A phenylalanine in the loop that follows a helix is the most distinctive residue of this site on a SPOR domain-containing protein from Desulfovibrio. Glutamines line the helix, and a strand runs nearby. The binder was an antibody Fv.

Target sequence: MINICGTFHVHIGTFACPKEAQKLASTLVQQGFSASNPAPIHRNGHALWTVRVGSYPNIRQARSVSSSLAEQHPDVRIKPAI

Starting design: VH: QVQLQESGPGLVAPSQSLSITCTVSGFSLTDYGVNWVRQPPGKGLEWLGMITVHDLTSYNSALKSRLSISKDNSKSQVFLKMNSLHTDDTARYYCARAGPKSREYWGQGTTLTVSS VL: DIVLTQSPASLSASVGETVTITCRASGNIGSVLAWYQQKQGKSPQLLVYYASKLADGVPSRFSGSGSGTQYSLKINSLQPEDFGSYYCQHFYSELLTFGGGTKLEIK

Predicted starting complex, target first:
């Protein structure tokens, strides 16, 4: 079994509107979490903005953060930082 | 009307423990995280640690074994504890509200002197 | 761990001059960098976040720039109230790091 070694992000959500993504990222930082400034990604020719927290050095730390955010953000997912 | 105020012992002997309380008003600890920062006389800022709205804590790796941060949301208080004090721990200690794009709020700080 | 190296450590300038302070990160920090101003005897105050965004109430003579590992704070047309210490700051994985500081003094 191949384990992903390295850092992890906690993905909160994906938005079509960059202002909504920026507002959520700001709220997460106010709450003490390390949200990045949202950057565009492209999917099927459209620009989308992801909101994520991290990076974390191990999955246990990412899981702790993900669990604390899951009630308000039910789509939260842990993803490797590639 | 946002305020943070630090309250601590002022003078402590080496090897003893520090306890500082940050009392906040004008906002809720369920809405904002809090950072602890210190500044030795004439020197730069050193981050100590933080607590999120969900009680997750993070600490400066060089100090982690000596630090503990906790809070009581109902009392609007955040607590910093530090064990095994040295004279190098002499500094002004601040608590500061987290926030990315509005004016960050800092307390005025409280001075700790660690001296025999 | 990310280390932030500021330069210069101190700087003398006259009112009306333009100055630039730099902050170098030991690794790519993705523009997650803030600048703080601390006047003598006062608590630090946020000036810039995400490398280039001004905090509320900060005069437009302040500007931040940079990407990757290299960042700068520029102060155009210095005013008497701009003298003091300046710190860069990075926040990642709920870990926070300050640079060593730059003291800006009146010439």
């Amino acid at each position: 079994m191949i384990n992903i070694c390295g850092t992890f992000h906690v993905h909160i959500g994906t938005f079509a509107c960059p202002k909504e993504a920026q507002k959520l990222a700001s709220t997460l930082v106010q709450q003490g979490f390390s949200a990045s400034n949202p950057a565009p990604i492209h999917r099927n020719g459209h620009a989308l903005w992801t909101v994520r927290v991290g990076s974390y050095p191990n999955i246990r730390q990412a899981r702790s953060v993900s669990s604390s955010l899951a009630e308000q953000h039910p789509d939260v997912r842990i993803k490797p930082a590639i | 009307q946002v305020q943070l105020q630090e309250s601590g012992p002022g003078l402590v002997a080496p090897s003893q423990s520090l306890s500082i309380t940050c009392t906040v008003s004008g906002f809720s600890l369920t809405d904002y995280g809090v950072n602890w920062v210190r500044q030795p006389p004439g020197k730069g800022l050193e981050w100590l640690g933080m607590i999120t709205v969900h009680d997750l804590t993070s600490y400066n790796s060089a100090l982690k074994s000596r630090l503990s941060i906790s809070k009581d949301n109902s009392k609007s208080q955040v607590f910093l504890k530090m064990n095994s004090l040295h004279t190098d721990d002499t500094a002004r200690y601040y608590c500061a509200r987290a926030g990315p794009k509005s004016r960050e709020y800092w307390g005025q700080g409280t001075t700790l002197t660690v001296s025999s | 761990d990310i280390v932030l190296t500021q330069s210069p450590a101190s700087l003398s300038a006259s009112v009306g001059e333009t100055v630039t302070i730099t902050c170098r990160a030991s690794g790519n920090i993705g523009s997650v960098l803030a600048w703080y101003q601390q006047k003598q005897g006062k608590s630090p105050q946020l000036l810039v976040y995400y490398a280039s965004k001004l905090a509320d109430g900060v005069p437009s003579r302040f500007s931040g720039s940079g990407s990757g590992t290299q960042y700068s704070l520029k102060i155009n047309s210095l005013q008497p109230e701009d003298f003091g210490s300046y710190y860069c700051q990075h926040f990642y994985s709920e870990l926070l790091t300050f640079g060593g500081g730059t003291k800006l003094e009146i010439k």

Numbering is sequential along each chain. Binder residues are marked heavy or light, and unmarked residues belong to the target. All structures and outcomes were computed, and none was measured experimentally. Each step edited the template, the best design up to that point.

## Step 1: heavy H54I, light E94L

With heavy H54I and light E94L, predicted binding was greatly diminished. Heavy H54 had hydrogen-bonded to the S68 backbone, and light E94 to S34 and Y56, both while touching F33. The variant could not be placed reliably, perhaps because aliphatic side chains cannot form such bonds.

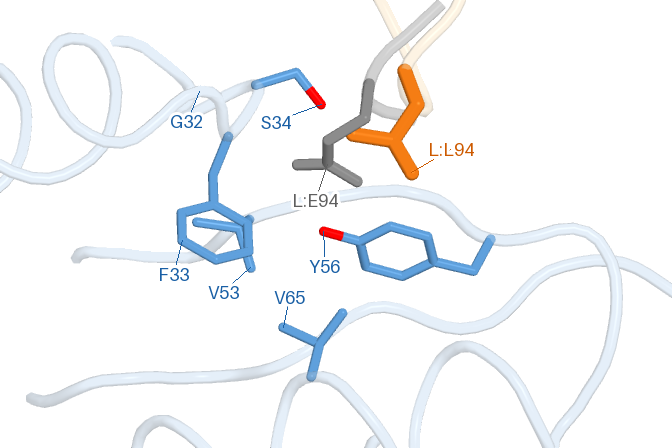
Light E94L near F33, S34 and Y56, with the old side chain gray, the new one orange and target residues blue. In every panel, a dashed line is a polar contact in that particular model; the text counts only contacts that most of the models share.

## Step 2: heavy T52R, heavy G99Y

Predicted affinity following heavy T52R and heavy G99Y was about unchanged. The arginine kept threonine's contacts with G32 and F33 and bonded to the G32 backbone, while the tyrosine lay against Q30. Light S93 lost Y56, possibly offsetting these gains, and the template was retained.

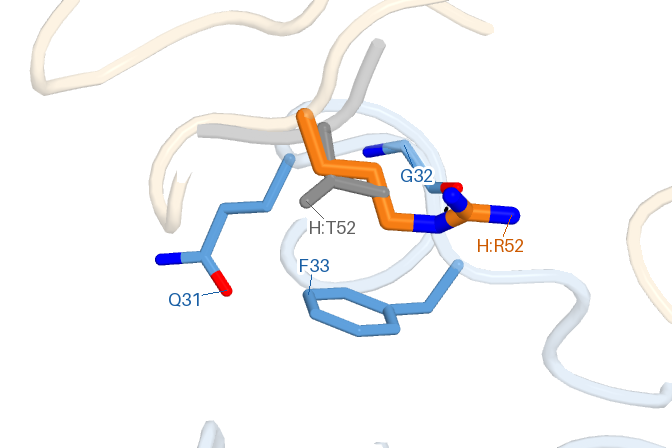
Heavy T52R beside Q31, G32 and F33.

## Step 3: heavy V53W, light E94I

Introducing heavy V53W and light E94I lowered predicted binding. Tryptophan kept the backbone bond to Q31 and reached F33 and Q72, but neighbouring heavy H54 lost its packing against F33 and S68. Isoleucine touched Y56 and Q61 without glutamate's hydrogen bonds. Either loss could have contributed.

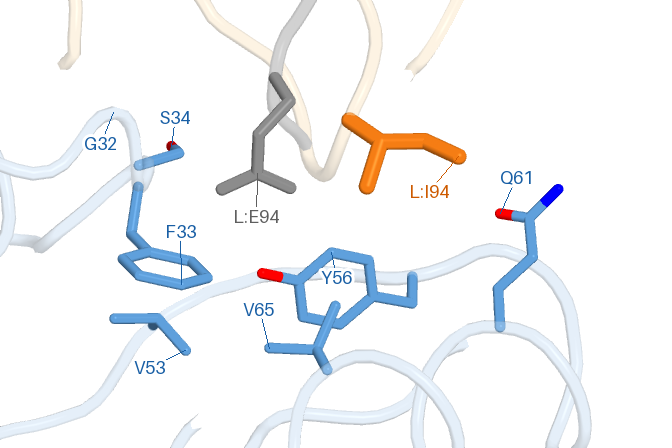
Light E94I among F33, S34, Y56 and Q61.

## Step 4: heavy V53P, light K53I

The form with heavy V53P and light K53I performed far worse than the template in the model. No trustworthy complex emerged. Heavy V53 had bonded backbone to backbone with Q31, which proline, rigid and lacking an amide hydrogen, might disturb. Light K53 had only grazed Q22 and N37.

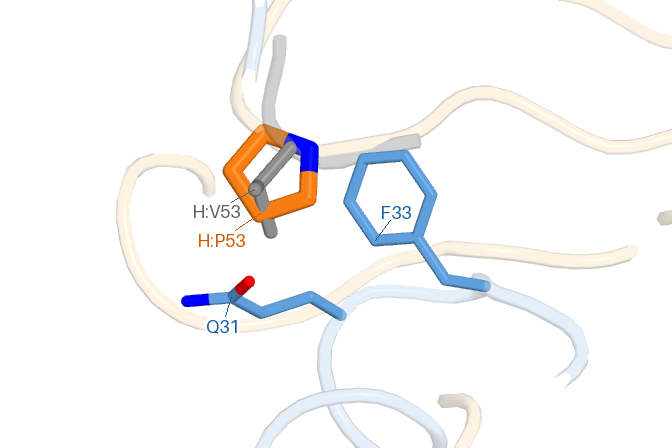
Heavy V53P beside Q31 and F33.

## Step 5: heavy T57K, light E94Q

When heavy T57K and light E94Q were modelled, they came out ahead, and both entered the template. Glutamine kept the S34 bonds and the packing against F33 and Y56, while exchanging the Y56 bond for one to the G32 backbone. Its amide donates as well as accepts, which plausibly suits a loop with exposed carbonyls. Heavy 57 made no lasting contact before or after, although neither edit was tested alone.

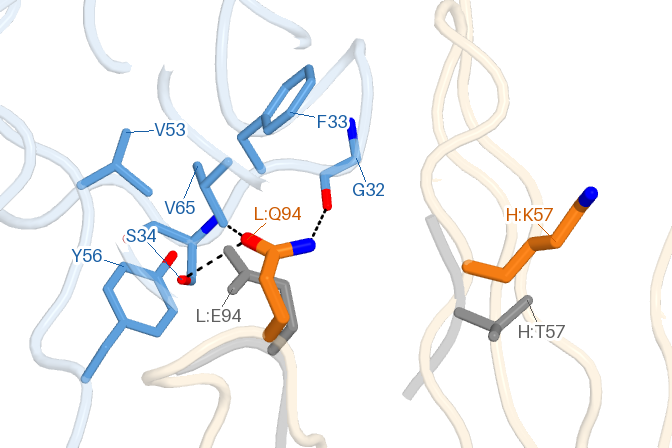
Light E94Q and heavy T57K, with G32, F33, S34 and Y56.

## Step 6: light F91L, light S93G

For the light F91L and light S93G variant, predicted binding deteriorated. Phenylalanine had covered G32, F33 and S34, whereas leucine reached only S34. Glycine bonded to the S55 backbone but gave up S34 and Y56, and light Y92 lost its bond to that strand. The smaller residues apparently left the surface underfilled.

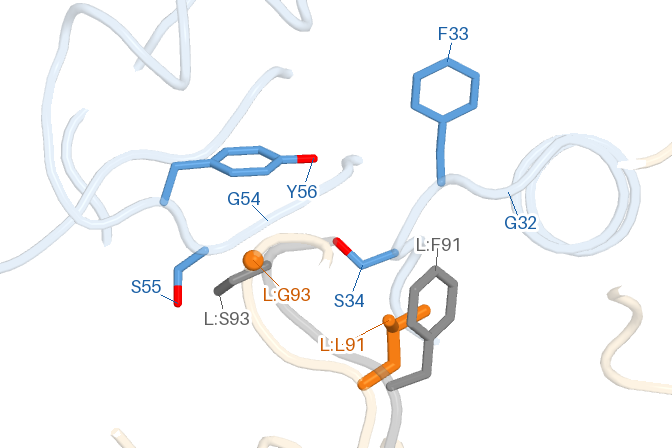
Light F91L and light S93G near F33, S34, S55 and Y56.

## Step 7: heavy L56N, light S93H

Heavy L56N and light S93H were examined next, and sharply reduced predicted binding. The model found no dependable arrangement. Asparagine may have suited leucine's nonpolar patch at F33 and V65 poorly, and histidine may have crowded serine's place between S34 and S55.

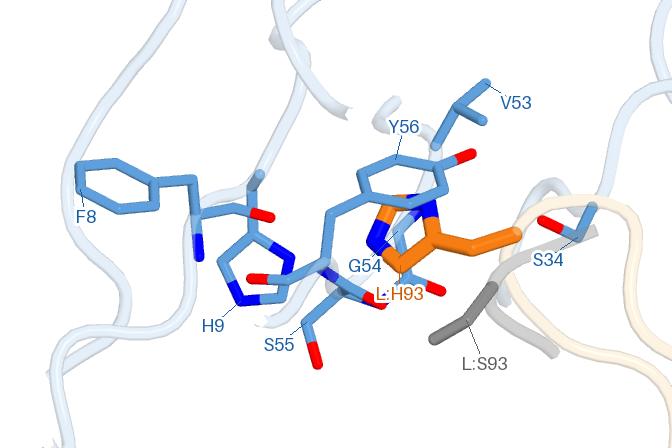
Light S93H, laid onto the earlier pose, near S34, S55 and Y56.

## Step 8: heavy V53Q, light Y92T

After heavy V53Q and light Y92T, computed affinity was much lower. Heavy V53 had rested against Q31, and light Y92 against G54 and S55, with a bond to the S55 backbone. With the variant's placement uncertain, contacts could not assign the loss to either edit.

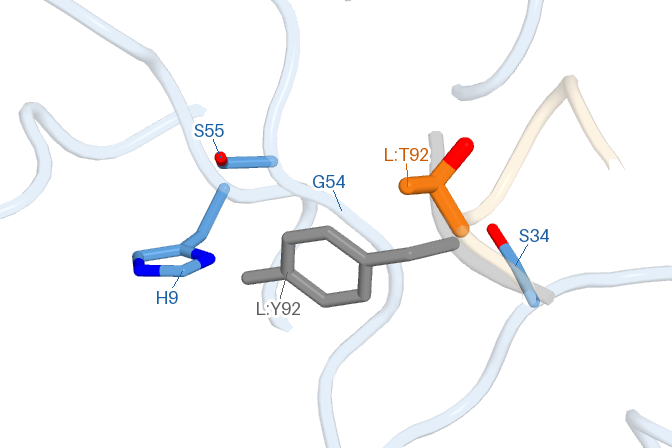
Light Y92T, laid onto the earlier pose, near G54 and S55.

## Step 9: heavy P100V, light S93M

Introducing heavy P100V and light S93M weakened modelled binding. Valine touched S26 and V29 as proline had. Methionine spread over S55, Y56 and P57 without serine's hydrogen bonds, while light Y92 and heavy D31 lost bonds to S55 and Q30. The longer side chain may have unsettled the fit.

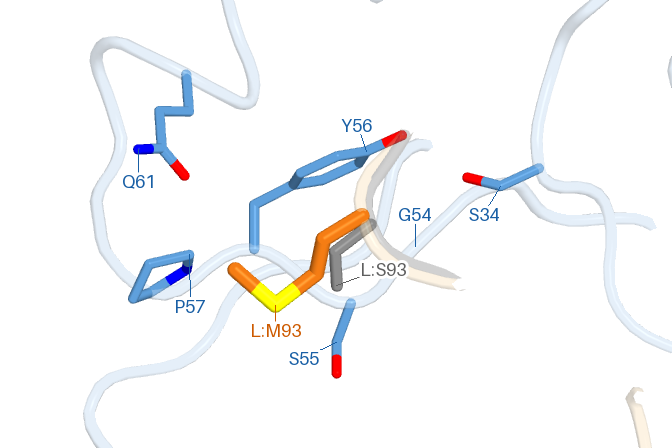
Light S93M along S55, Y56 and P57.

## Step 10: heavy D31I, heavy A98G

The heavy D31I and heavy A98G form was predicted to perform far below the template. No credible binding mode remained. Heavy D31 had bonded to Q30 through its backbone, and heavy A98 had only brushed V29, Q30 and G32, so direct side-chain contacts did not explain the drop.

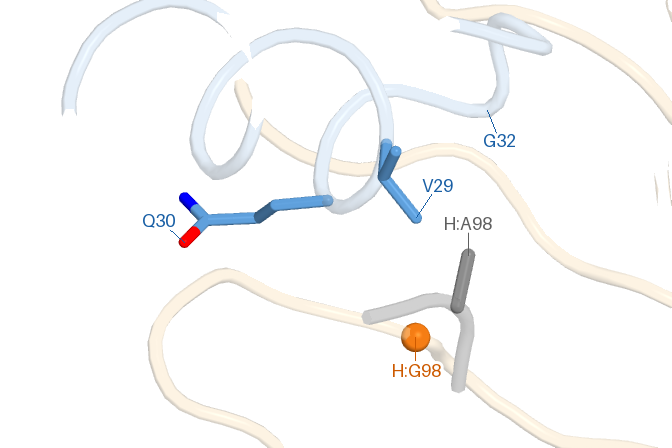
Heavy A98G, laid onto the earlier pose, near V29, Q30 and G32.

## Step 11: heavy D31S, light Y92V

In the model, heavy D31S and light Y92V came out roughly level with the template, which was kept. Serine preserved the backbone bond to Q30. Valine largely gave up tyrosine's contacts with G54 and S55, suggesting that the ring was dispensable and casting suspicion on heavy V53Q in step 8.

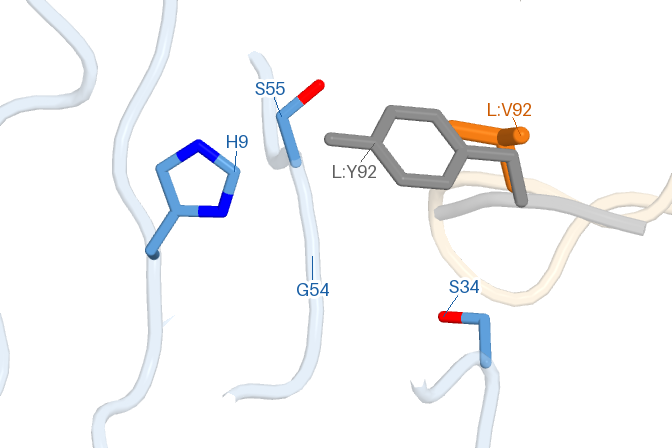
Light Y92V near S34, G54 and S55.

## Step 12: heavy D31L, heavy V53Y

With heavy D31L and heavy V53Y, predicted binding deteriorated severely. Both positions had made backbone bonds at the helix end, to Q30 and Q31, and the variant could not be positioned convincingly. A hydrophobic residue at heavy 31 and a bulky one at heavy 53 had each accompanied earlier losses.

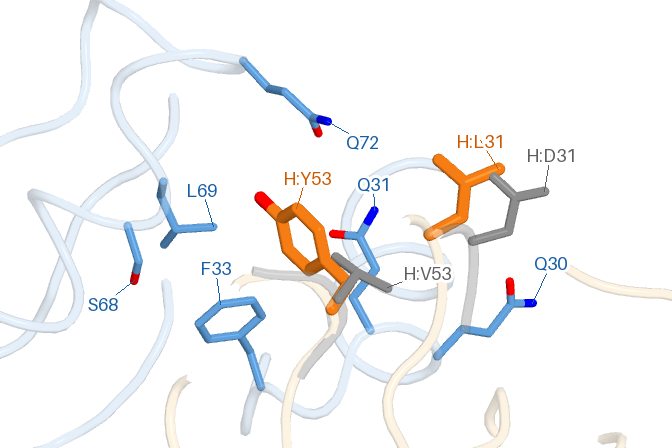
Heavy D31L and heavy V53Y around Q30, Q31 and F33.

## Step 13: heavy G99K, light V32N

Heavy G99K and light V32N enhanced predicted binding, and both were carried forward. Valine had scarcely reached S36, whereas asparagine lay against it and formed a hydrogen bond, as suits an amide facing a hydroxyl. Nearby, light Y50 gained packing against A35 and light K53 bonded to N37, although light Y92 lost its S55 bond. Heavy K99 only skimmed V29, making the asparagine the likelier contributor.

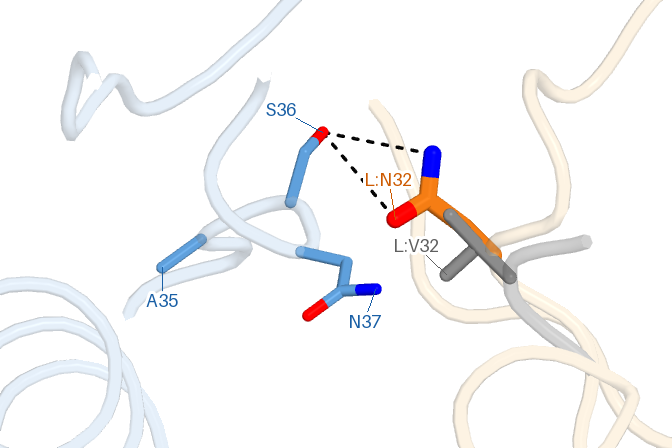
Light V32N beside A35, S36 and N37.

## Step 14: heavy K57T, light S93D

Computed affinity following heavy K57T and light S93D stayed about the same, as did the template. Heavy 57 again made no stable contact. Aspartate lost serine's bonds to G54 and S55, while light Q94 gained one to Y56. Those serine bonds therefore seemed replaceable.

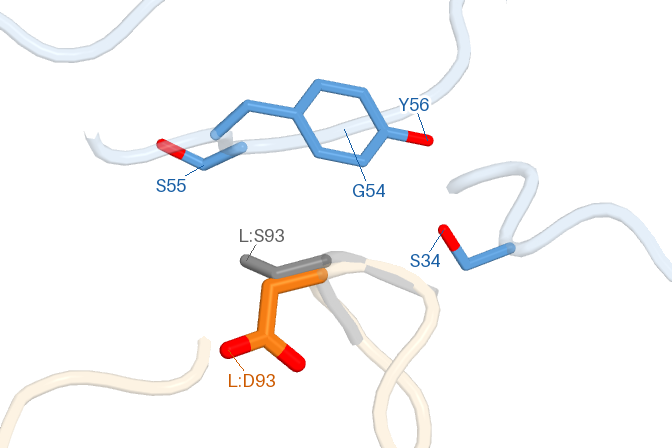
Light S93D near S34, S55 and Y56.

## Step 15: heavy V53H, light S93K

Introducing heavy V53H and light S93K cut predicted binding drastically. The resulting complex was too uncertain to interpret. Valine had sat against Q31, and serine against the strand from G54 to Y56. Both replacements were larger, so crowding was a possible cause.

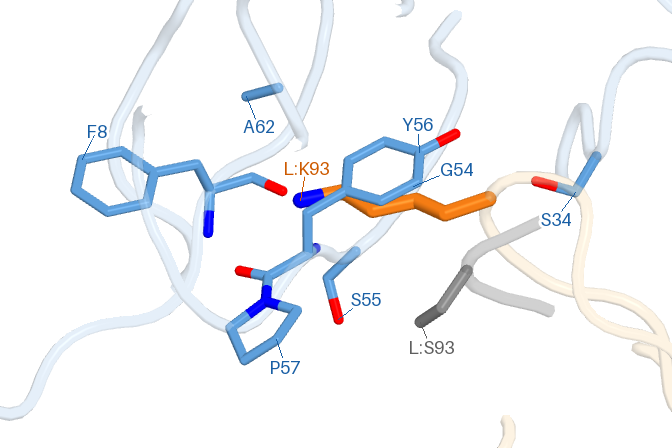
Light S93K, laid onto the earlier pose, near S34, S55 and Y56.

## Step 16: heavy Y32H, heavy P100T

The heavy Y32H and heavy P100T form was modelled on a par with the template, and was not adopted. Histidine kept the ring contact with Q30. Where proline had only grazed the helix, threonine bonded to S26 and touched V29, without evident benefit.

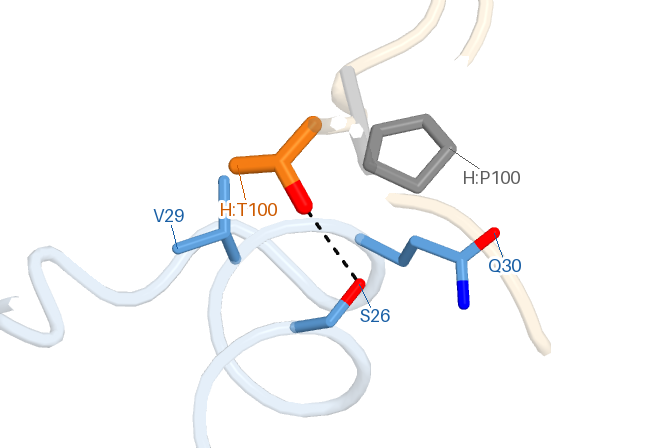
Heavy P100T beside S26, V29 and Q30.

## Step 17: heavy P100Y, light Y50W

When heavy P100Y and light Y50W were modelled, they came out ahead and joined the template. Heavy Y100 settled against V29, and heavy K99 gained a bond to Q30. Tryptophan kept the A35 backbone bond and the contacts with S36 and N37, while extending to Q22 and A25. Broader aromatic cover of the helix probably outweighed the bonds lost to N37 and G54, although the edits were not separated.

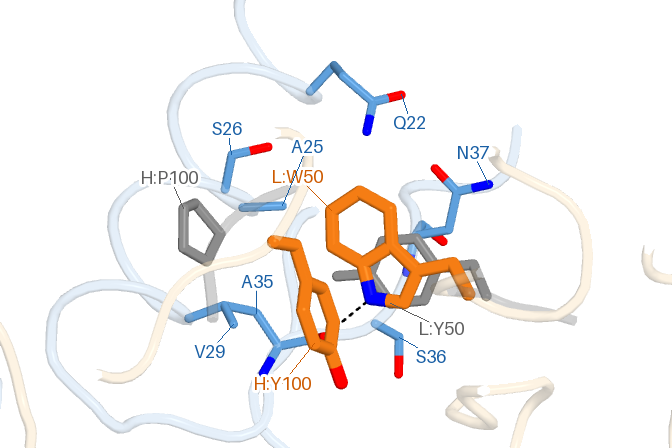
Light Y50W and heavy P100Y near Q22, A25, V29, A35 and N37.

## What the predictions favored

The best design combined heavy T57K, G99K and P100Y with light V32N, Y50W and E94Q. It had a confidently modelled interface and was predicted to bind far better than the starting design.

Final design: VH: QVQLQESGPGLVAPSQSLSITCTVSGFSLTDYGVNWVRQPPGKGLEWLGMITVHDLKSYNSALKSRLSISKDNSKSQVFLKMNSLHTDDTARYYCARAKYKSREYWGQGTTLTVSS VL: DIVLTQSPASLSASVGETVTITCRASGNIGSNLAWYQQKQGKSPQLLVYWASKLADGVPSRFSGSGSGTQYSLKINSLQPEDFGSYYCQHFYSQLLTFGGGTKLEIK

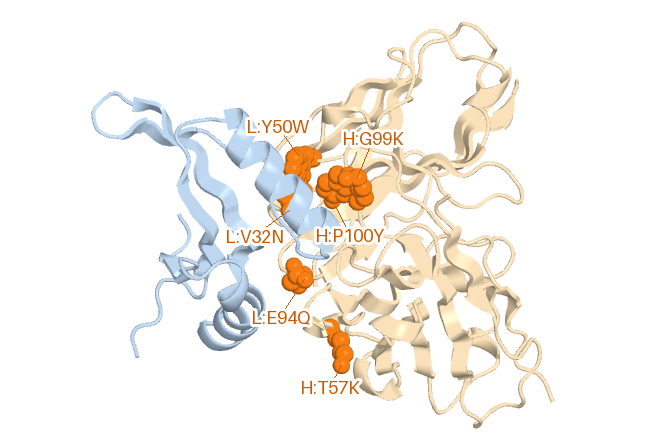
The final complex, with the target pale blue, the binder pale orange and side chains that differ from the start as orange spheres.

Because edits came in pairs, preferences at single positions remain inferences. The predictions favored surrounding F33 with heavy T52, H54 and L56 and an aromatic light F91. Along the loop from G32 to S36, they favored amides, with glutamine at light 94 and asparagine at light 32. On the helix, they favored large rings at light 50 and heavy 100, with lysine at heavy 99 reaching Q30 and backbone bonds from heavy G33 and V53 holding Q30 and Q31.

Heavy 31 and light 93 were best kept small and polar, while heavy 32, 52 and 57 appeared to allow some variation. The predictions argued against aliphatic residues at light 94 or heavy 31, glycine or bulky residues at light 93, and replacing the compact valine at heavy 53, where every substitution tried accompanied weaker modelled binding.